# Design review: a minibinder against a bacterial peptidyl-prolyl cis-trans isomerase

The target is a bacterial peptidyl-prolyl cis-trans isomerase, possibly one domain of it.

Target sequence: MVVELDFILDYNLPIFFIFEAYMNKISAILNLSAFILGMALLSQTAFSQTKQGAIKVTELIQTDTKIGSGEAASGGHTVEVHYTGWLYSATAPQKKGAKFDSSLDRGTPFSFLLGSGRVIKGWDKGVSGMKIGGQRTLIIPAELAYGSRGAGDVIPPNATLIFDVELLGFH

Starting binder sequence: MTREELLEQAKEALREKMEKHNIALEPFDYAVEHDLLEGPPQEVEGNYIVHFIIPIDDDGDVWRLTVQRIGGKWYLSFV

Co-folded model of the target and the binder:
């Protein structure tokens, strides 16, 4: 219910009329506050829903292809992985376009301190929670990877990346 | 080899790899000049790894580029 605010106070009014006007103002303020809070909650819910539906490519997607065992890796662990990275391509099989990197090609596991910002954000987020022997595919939007700048002629601007990651161990 | 000598080799290797891949050198050279590079070397089973964080603008954007010394050769990782 919309209630108008009285912008003019006339202290020549009878005292009972002043009480009635005051109580009406308090009621209007309380009703407006509840309406504003309700509209803010509805707006925030609608914004969140719309953002989710409109920007699927701009969020990290994690798909476990093999579940490991034991304790899950978390921030503060030094983890060891094998990985392969491809540029995302909508028309490629499994969306795996050009391969740009792999630890398997070097024959040596890759090690990093999880959650410390030593690797791209999509890795710090996406490797967390893996268990030893687990395998996970990460689809990483540019904002969690190399952004609008990319990296030379290897990672284009605004590139979405796909990684297959195997957690070999951590300590 | 000292930790400092290994870090200097890693910086030289990173610069060479960046140039090879046409990654702009200005942010790297600026970071070296102003002592802004972080990346202590880490030894893993007789190999070495250095995770470099290179500032590229004032908004906190960085490149995260890692070099590894395996069998006497340096490799660049995009992670």
């Amino acid at each position: 219910m919309v209630v108008e605010l009285d912008f003019i106070l006339d202290y020549n009014l009878p005292i009972f009329f002043i009480f009635e006007a005051y109580m009406n103002k308090i009621s209007a303020i309380l009703n407006l506050s509840a309406f504003i809070l309700g509209m803010a909650l509805l707006s925030q819910t609608a914004f969140s829903q719309t953002k989710q539906g409109a920007i699927k490519v701009t969020e990290l997607i994690q798909t476990d292809t093999k579940i490991g065992s034991g304790e899950a890796a978390s921030g503060g662990h030094t983890v060891e992985v094998h990985y392969t990275g491809w540029l995302y391509s909508a028309t490629a099989p499994q969306k795996k376009g050009a391969k740009f990197d792999s630890s398997l090609d070097r024959g040596t596991p890759f090690s990093f301190l999880l959650g410390s910002g030593r690797v791209i954000k999509g890795w710090d987020k996406g490797v967390s929670g893996m268990k030893i022997g687990g395998q996970r595919t990460l689809i990483i939007p540019a904002e969690l990877a190399y952004g609008s700048r990319g990296a030379g002629d290897v990672i284009p601007p605004n590139a979405t990346l796909i990684f297959d990651v195997e957690l070999l161990g951590f300590h | 080899m000292t930790r400092e000598e290994l870090l200097e080799q890693a910086k030289e290797a990173l610069r060479e790899k960046m140039e090879k891949h046409n990654i702009a050198l200005e942010p790297f050279d600026y970071a070296v000049e102003h002592d802004l590079l972080e990346g202590p070397p880490q030894e893993v089973e007789g190999n070495y790894i250095v995770h470099f964080i290179i500032p590229i603008d004032d908004d906190g954007d960085v490149w995260r580029l890692t070099v590894q010394r395996i069998g006497g050769k340096w490799y660049l990782s995009f992670v």

All structures, contacts and binding outcomes described here were computed; none was measured.

## Step 1: H21F, I23K, L76F

This step changed three binder residues. H21, in the first helix, paired backbone to backbone with target D153 and leaned on V154. I23, in the following loop, covered A151 and G152. L76, in the last strand, made only slight contact with D101 and R106. The mutations brought in an aromatic ring, a positive charge and another ring.

Compared with the starting design, the triple mutant was predicted to lose a great deal of affinity for the target. The model found no reliable placement for it, so there were no new contacts to read. The charge on K23, in place of a nonpolar side chain, may have contributed, but the three changes were never separated. The starting design remained the current lead.

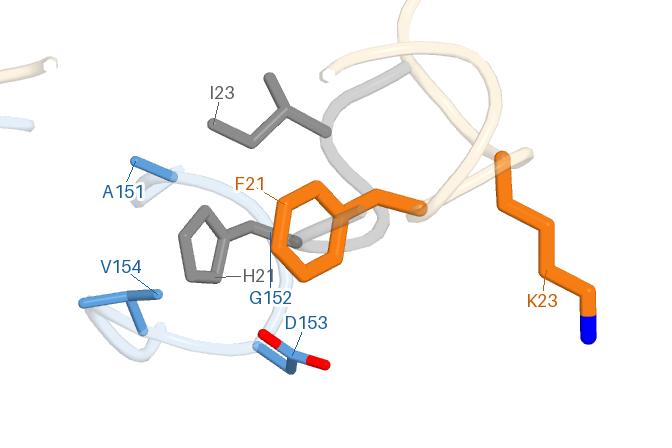
Close-up of H21F and I23K, laid onto the earlier design's pose, with old side chains in gray, new ones in orange and target residues A151, G152, D153 and V154 in blue. Throughout, dashed lines are the polar contacts of just the one model drawn; the description keeps to bonds found in a majority of the models.

## Step 2: W63Y

W63 sits in the binder's third strand, where its side chain hydrogen-bonded to the backbone of target G150. The mutation W63Y kept an aromatic ring with a polar group, but a smaller one.

For this binder, W63Y was predicted to be binding-neutral. Y63 no longer made the hydrogen bond and only brushed R149 and G150. Losing that bond at no predicted cost suggests it contributed little. The current lead did not change.

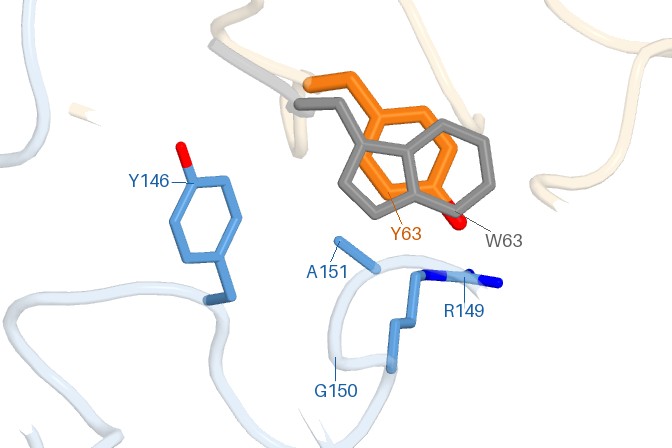
Close-up of W63Y beside target residues Y146, R149, G150 and A151.

## Step 3: Q68E

Q68, also in the third strand, lay against target F110. The mutation Q68E kept nearly the same size and shape but replaced a neutral side chain with a negative one.

With Q68E applied, binding to the target was presumably enhanced. E68 still rested on F110 and now formed a salt bridge with R106. The opposite charges offer a likely reason for the gain. Other contacts moved too: V79 reached V119, while H51 lost its hydrogen bond to the S111 backbone and its contact with F112, and the R64 backbone lost its bond to Y146. Q68E was carried forward in the new current lead.

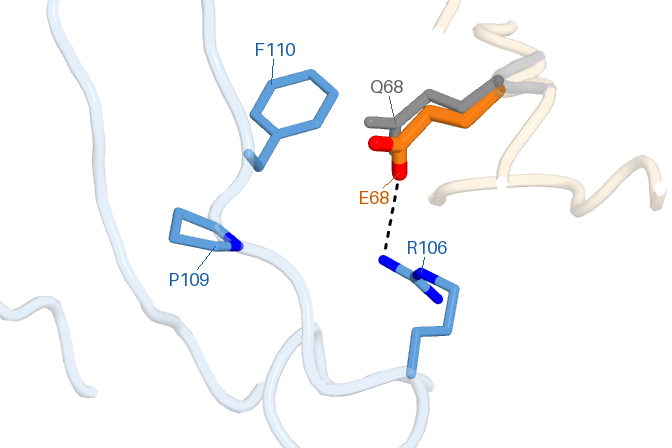
Close-up of Q68E, with the old binder laid onto the new pose, beside target residues R106, P109 and F110.

## Step 4: E26D

E26, in the binder's second helix, had no lasting contact with the target. The mutation E26D shortened the side chain and kept its negative charge.

The model expected recognition of the target to continue unaltered with E26D. D26 made no lasting contact either, which fits a position away from the working interface. Elsewhere, binder E45 no longer sat close to the like-charged E80 of the target, with no visible benefit. The current lead stayed as it was.

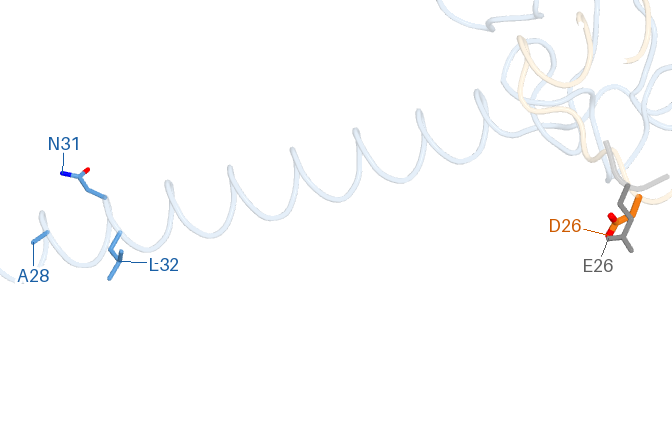
Close-up of E26D, with target residues A28, N31 and L32 drawn.

## Step 5: H51F, T66V

Two neighboring strands were changed together. H51, in the second strand, packed against target F110 and R118. T66, in the third, also touched F110. Both mutations replaced a polar side chain with a nonpolar one.

Predicted binding strength for the H51F, T66V variant was higher than for the current lead. F51 covered F110, F112, R118 and V119, and V66 kept its place against F110. Q42 also gained a hydrogen bond to the S111 backbone, P40 came to rest on R118, and E45 moved away from E80. More nonpolar surface facing F110 and its neighbors is a plausible cause, though the pair was not split. Both mutations were carried forward.

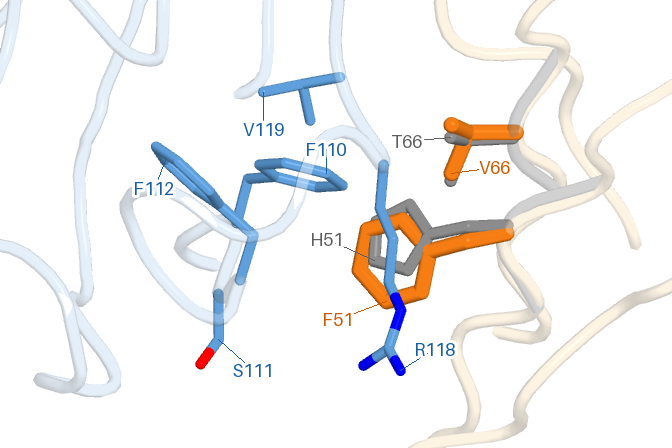
Close-up of H51F and T66V beside target residues F110, S111, F112, R118 and V119.

## Step 6: I23V, F51V, E68K

I23 still covered target A151 and G152, F51 spanned F110, F112, R118 and V119, and E68 held its salt bridge with R106 while touching F110. The mutations trimmed I23 slightly, replaced the F51 ring with a small aliphatic side chain, and reversed the charge at 68.

Compared with the current lead, this variant was predicted to have far lower affinity for the target. No dependable placement emerged, so its contacts cannot be described. K68 would have set a positive charge near the positive R106, a likely problem, but the ring at 51 was lost in the same step and the blame cannot be divided. The current lead was kept.

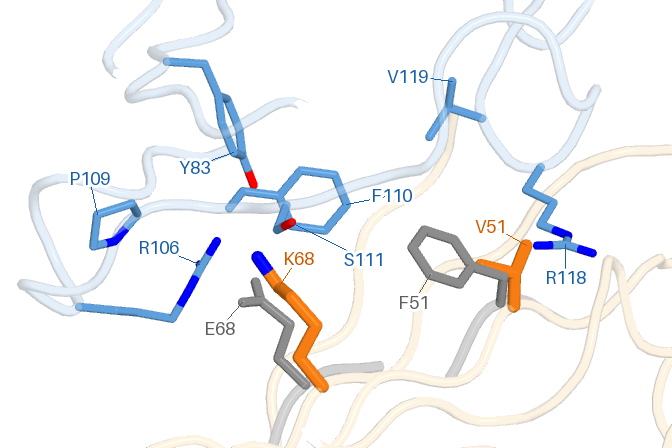
Close-up of F51V and E68K, laid onto the earlier design's pose, beside target residues Y83, R106, P109, F110, S111, R118 and V119.

## Step 7: F51I, R64F, E68S

This step revisited 51 and 68 and added R64, a third-strand residue whose side chain hydrogen-bonded to the backbone of target G117 and lay along V119. F51I removed a ring, R64F exchanged a charged side chain for a ring, and E68S removed a charge.

For this binder, the combination was predicted to hinder binding severely. The binder shifted on the target. I51 and S68 kept no lasting contact, and F64 met only G117 and R118. Q42 lost both of its hydrogen bonds to S111, and P40 lost R118. In exchange, E38 formed a salt bridge with R118 and W63 reached Y146. The loss of the ring at 51 and the charge at 68 probably outweighed those gains, although no single mutation was isolated. The current lead stood.

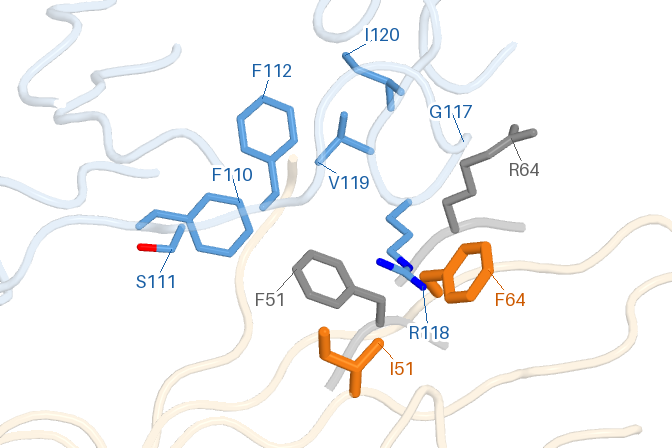
Close-up of R64F and F51I beside target residues F110, S111, F112, G117, R118, V119 and I120.

## Step 8: S77N

S77, in the binder's last strand, hydrogen-bonded to target R106. The mutation S77N offered a larger polar side chain.

With S77N applied, binding to the target was presumably maintained. N77 kept the hydrogen bond to R106, which may be why the change was tolerated. The model also showed E68 losing its contacts with R106 and F110, and the contacts do not explain why that carried no penalty. The current lead was unchanged.

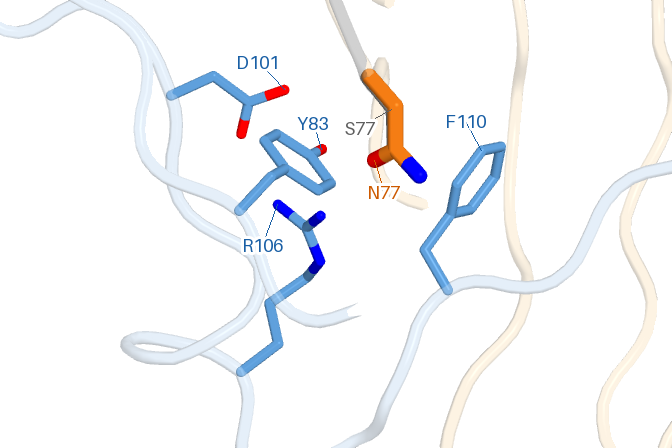
Close-up of S77N beside target residues Y83, D101, R106 and F110.

## Step 9: H21Y, P40D, Y75W

H21 still paired with the target's D153 through its backbone and touched V154. P40, in the first strand, rested on R118, and Y75, in the last strand, lay against R106. The mutations introduced a ring at 21, a negative charge at 40 and a larger ring at 75.

Recognition of the target was predicted to continue at the same level with all three in place. Y21 and W75 reproduced the contacts of the residues they replaced, and D40 added a salt bridge with R118. That extra charge pairing brought no visible gain in this combination. The current lead was retained.

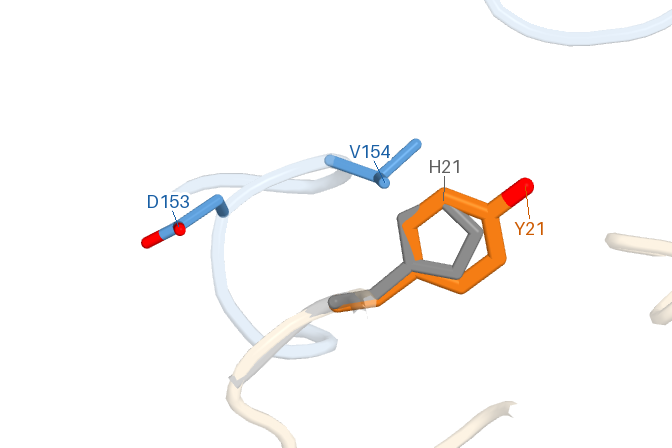
Close-up of H21Y beside target residues D153 and V154.

## Step 10: V79A

V79, in the binder's C-terminal loop, touched target Y83, F110, V119 and W123, while its backbone bonded to I120 and Y146. The mutation V79A cut the side chain to a single methyl group.

Predicted binding strength for the V79A variant was level with the current lead. A79 gave up Y83 and V119 but kept F110, W123 and both backbone bonds, and F78 gained contact with Y146. The surviving backbone bonds, which need no particular side chain, may explain the tolerance. The current lead did not change.

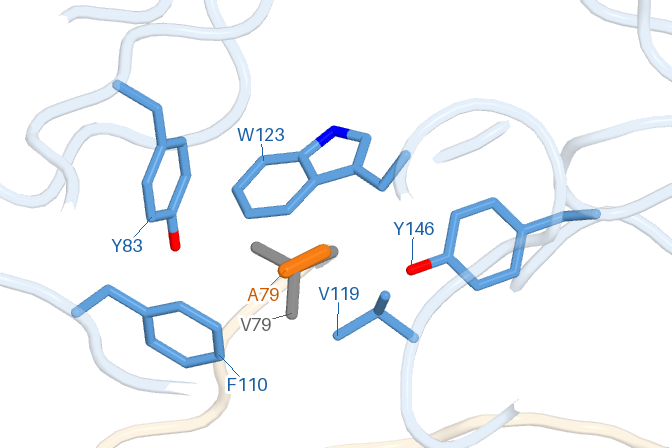
Close-up of V79A beside target residues Y83, F110, V119, W123 and Y146.

## Step 11: E68D, F78Y

E68 bridged to target R106 and touched F110. F78, in the C-terminal loop, sat among F100, D101, A151, V154 and I155, with its backbone bonded to D101. E68D shortened an acidic side chain, and F78Y added a hydroxyl group to a ring.

Compared with the current lead, the double mutant was predicted to preserve affinity for the target. D68 kept both the salt bridge and F110; Y78 kept all its neighbors and added Y146. Retaining the charge at one site and the ring at the other probably accounts for this. The current lead remained in place.

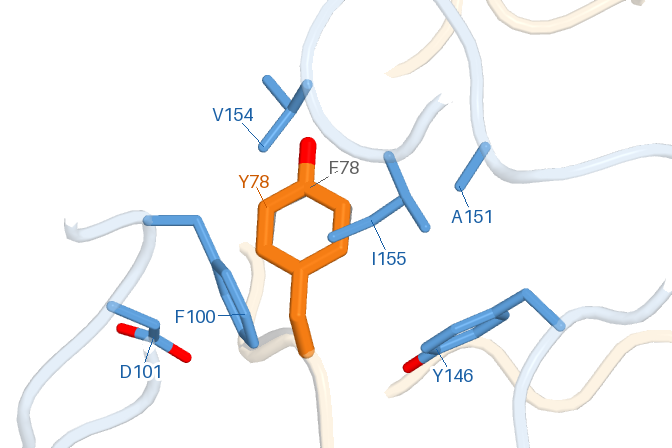
Close-up of F78Y beside target residues F100, D101, Y146, A151, V154 and I155.

## Step 12: Y75V

Y75 lay against target R106. The mutation Y75V replaced its ring with a small aliphatic side chain.

For this binder, Y75V was predicted to be binding-neutral. V75 still touched R106, so an aromatic ring seems unnecessary here. The current lead was kept.

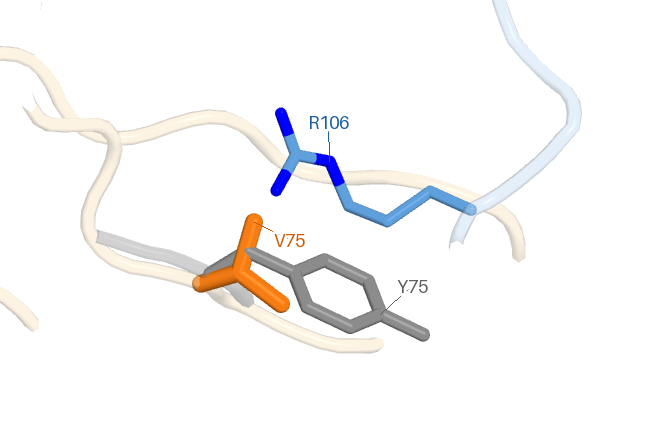
Close-up of Y75V beside target residue R106.

## Step 13: I56E

I56, in a binder loop, rested on target R149. The mutation I56E put a negative charge next to that positive residue.

With I56E applied, binding to the target was presumably maintained. E56 stayed against R149 and formed a salt bridge with it, while F78 touched Y146. The contacts do not show why this charge pair failed to help. The current lead was unchanged.

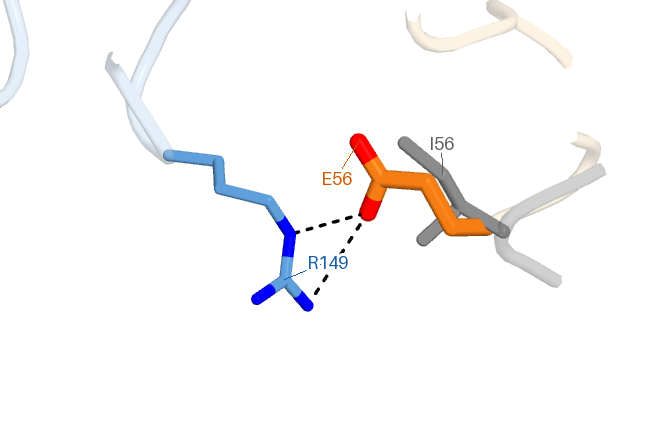
Close-up of I56E beside target residue R149.

## Step 14: P40Y, V44F, L65F

P40 rested on target R118. V44, also in the first strand, had slight contact with E80 and S111, and L65, in the third strand, grazed Y146. All three mutations introduced aromatic rings.

Recognition of the target was predicted to improve with the three rings in place. Y40 stayed on R118, F44 packed against E80, P109 and S111, and F65 reached A151. F78 gained Y146, while I70 lost T108 and E45 returned close to the like-charged E80. The larger contact surface, clearest at F44, may underlie the gain, but no ring was tested alone. All three were carried forward, joining Q68E, H51F and T66V.

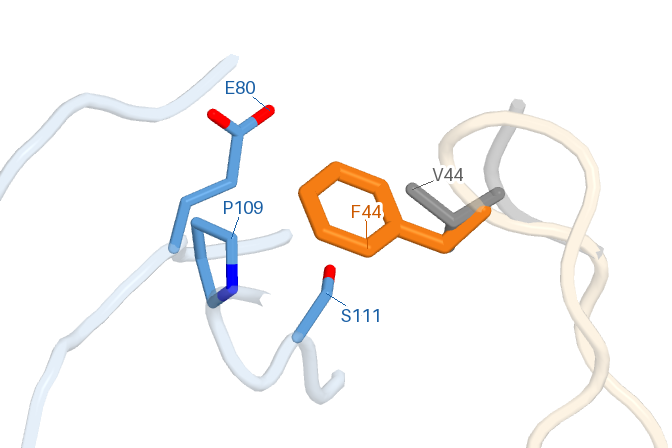
Close-up of V44F beside target residues E80, P109 and S111.

## Step 15: Q42M, F51Y, F78M

Q42, in the first strand, hydrogen-bonded to both the backbone and side chain of target S111. F51 covered F110, F112, R118 and V119, and F78 filled its pocket around F100, D101, Y146, A151 and V154. The mutations made 42 nonpolar, added a hydroxyl group at 51 and replaced the ring at 78 with a flexible chain.

Predicted binding strength for this variant was level with the current lead. M42 touched S111 without hydrogen bonds. Y51 lost V119 but bonded to the S111 backbone, which may have offset part of that loss. M78 kept F100, Y146, V154 and the backbone bond to D101, and H21 gained a hydrogen bond to D153. The current lead stood.

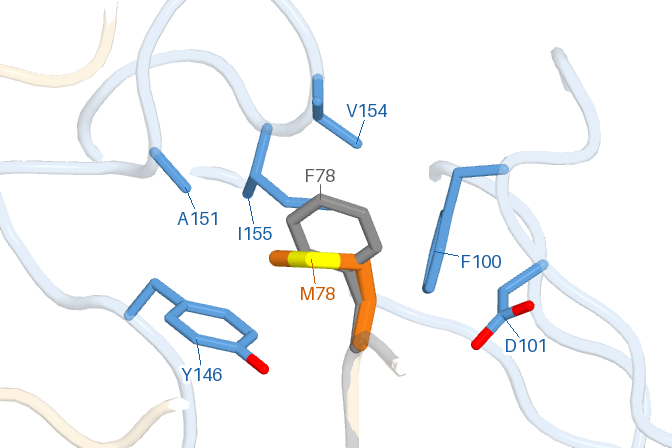
Close-up of F78M beside target residues F100, D101, Y146, A151, V154 and I155.

## Step 16: F65L, I70V, V79M

F65 touched target A151. I70, in the third strand, lay against R106, and V79 held Y83, F110 and W123 alongside its two backbone bonds. F65L restored the starting residue, I70V trimmed a side chain and V79M lengthened one.

Compared with the current lead, this variant was predicted to preserve affinity for the target. L65 only grazed Y146, V70 moved from R106 to T108, and M79 added V119 while keeping its other contacts. F78 traded D101 packing for I155. These small exchanges plausibly balanced out. The current lead was retained.

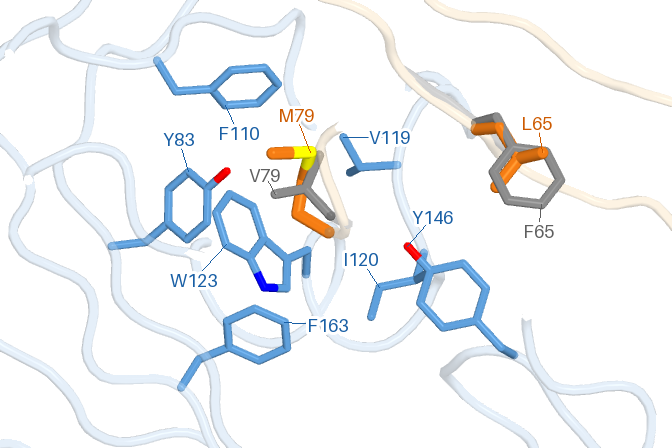
Close-up of V79M and F65L beside target residues Y83, F110, V119, I120, W123, Y146 and F163.

## Step 17: F51L, I70L

F51 again spanned target F110, F112, R118 and V119, and I70 lay against R106. Both mutations led to leucine, removing a ring at 51 and only rearranging the side chain at 70.

For this binder, the pair was predicted to hinder binding severely. L51 kept only R118, whereas L70 held R106 and added T108. Y40 lost R118, Q42 lost its bond to the S111 backbone and F44 lost P109; N22 and V79 gained contacts with D153 and V119. The missing ring at 51 is the likelier cause, though the two changes were not separated. The current lead was kept.

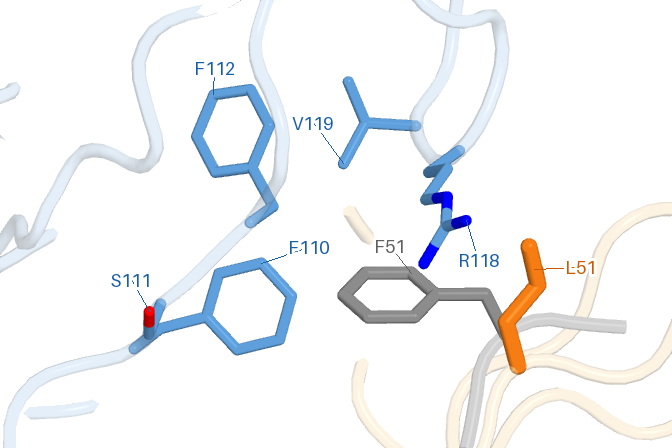
Close-up of F51L beside target residues F110, S111, F112, R118 and V119.

## Step 18: I56E, V66M, L76F

I56 rested on target R149, V66 on F110, and L76 made slight contact with D101. The mutations placed a negative charge at 56, a longer, flexible side chain at 66 and a ring at 76.

With these mutations applied, binding to the target was presumably reduced. E56 formed its salt bridge with R149, M66 touched F110 and V119, and F76 only grazed D101 and R106. F51 lost V119 and W63 lost its bond to G150, while N22 reached D153, F78 reached I155 and E45 moved away from E80. Since I56E had been neutral alone in an earlier lead, suspicion falls on V66M or L76F, without proof. The current lead was unchanged.

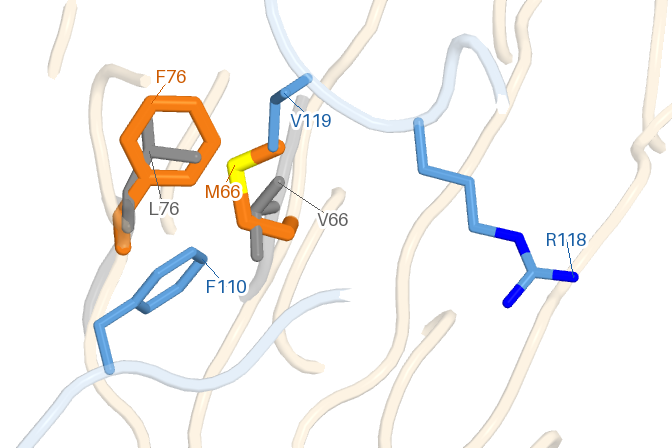
Close-up of V66M and L76F beside target residues F110, R118 and V119.

## The final design

The best design overall was the one from step 14, carrying P40Y, V44F, H51F, L65F, T66V and Q68E. It was predicted to bind far better than the starting design.

Final binder sequence: MTREELLEQAKEALREKMEKHNIALEPFDYAVEHDLLEGYPQEFEGNYIVFFIIPIDDDGDVWRFVVERIGGKWYLSFV

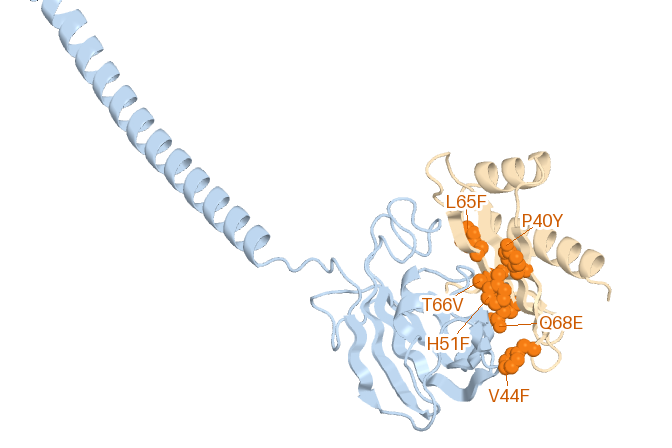
The whole final complex, with the target in pale blue, the binder in pale orange and the side chains that differ from the start as orange spheres.

## What this target wants from a binder

The predictions favor an aromatic side chain at binder position 51, against target F110, F112 and R118. Phenylalanine served best and tyrosine was tolerated in a combination, while valine, isoleucine and leucine all appeared in variants that fell far behind. At position 68 they favor a negative charge facing R106. Glutamate helped on its own and aspartate was tolerated alongside another change; lysine and serine occurred only in failed combinations.

Around this center, valine at 66 and aromatic rings at 40, 44 and 65 belonged to improved designs, though their separate contributions are unknown, and leucine at 65 was later tolerated in a combination. Keeping I23 against A151 and G152, and R64 near G117 and V119, is the cautious choice, since changes there came only in failed groups.

Position 78 suits a large nonpolar or aromatic side chain among F100, Y146 and V154. At 21 and 79, backbone bonds to D153, I120 and Y146 persisted through the tolerated substitutions, leaving some freedom in the side chain. Positions 56, 63, 75 and 77 also accepted single changes without predicted loss.

What to avoid, on this evidence, is an aliphatic residue at 51 or a positive charge at 68. Methionine at 66 and phenylalanine at 76 deserve caution, as neither was tested alone. Extra salt bridges to R118 or R149 brought no predicted gain, so a new charge pair should not be assumed to help.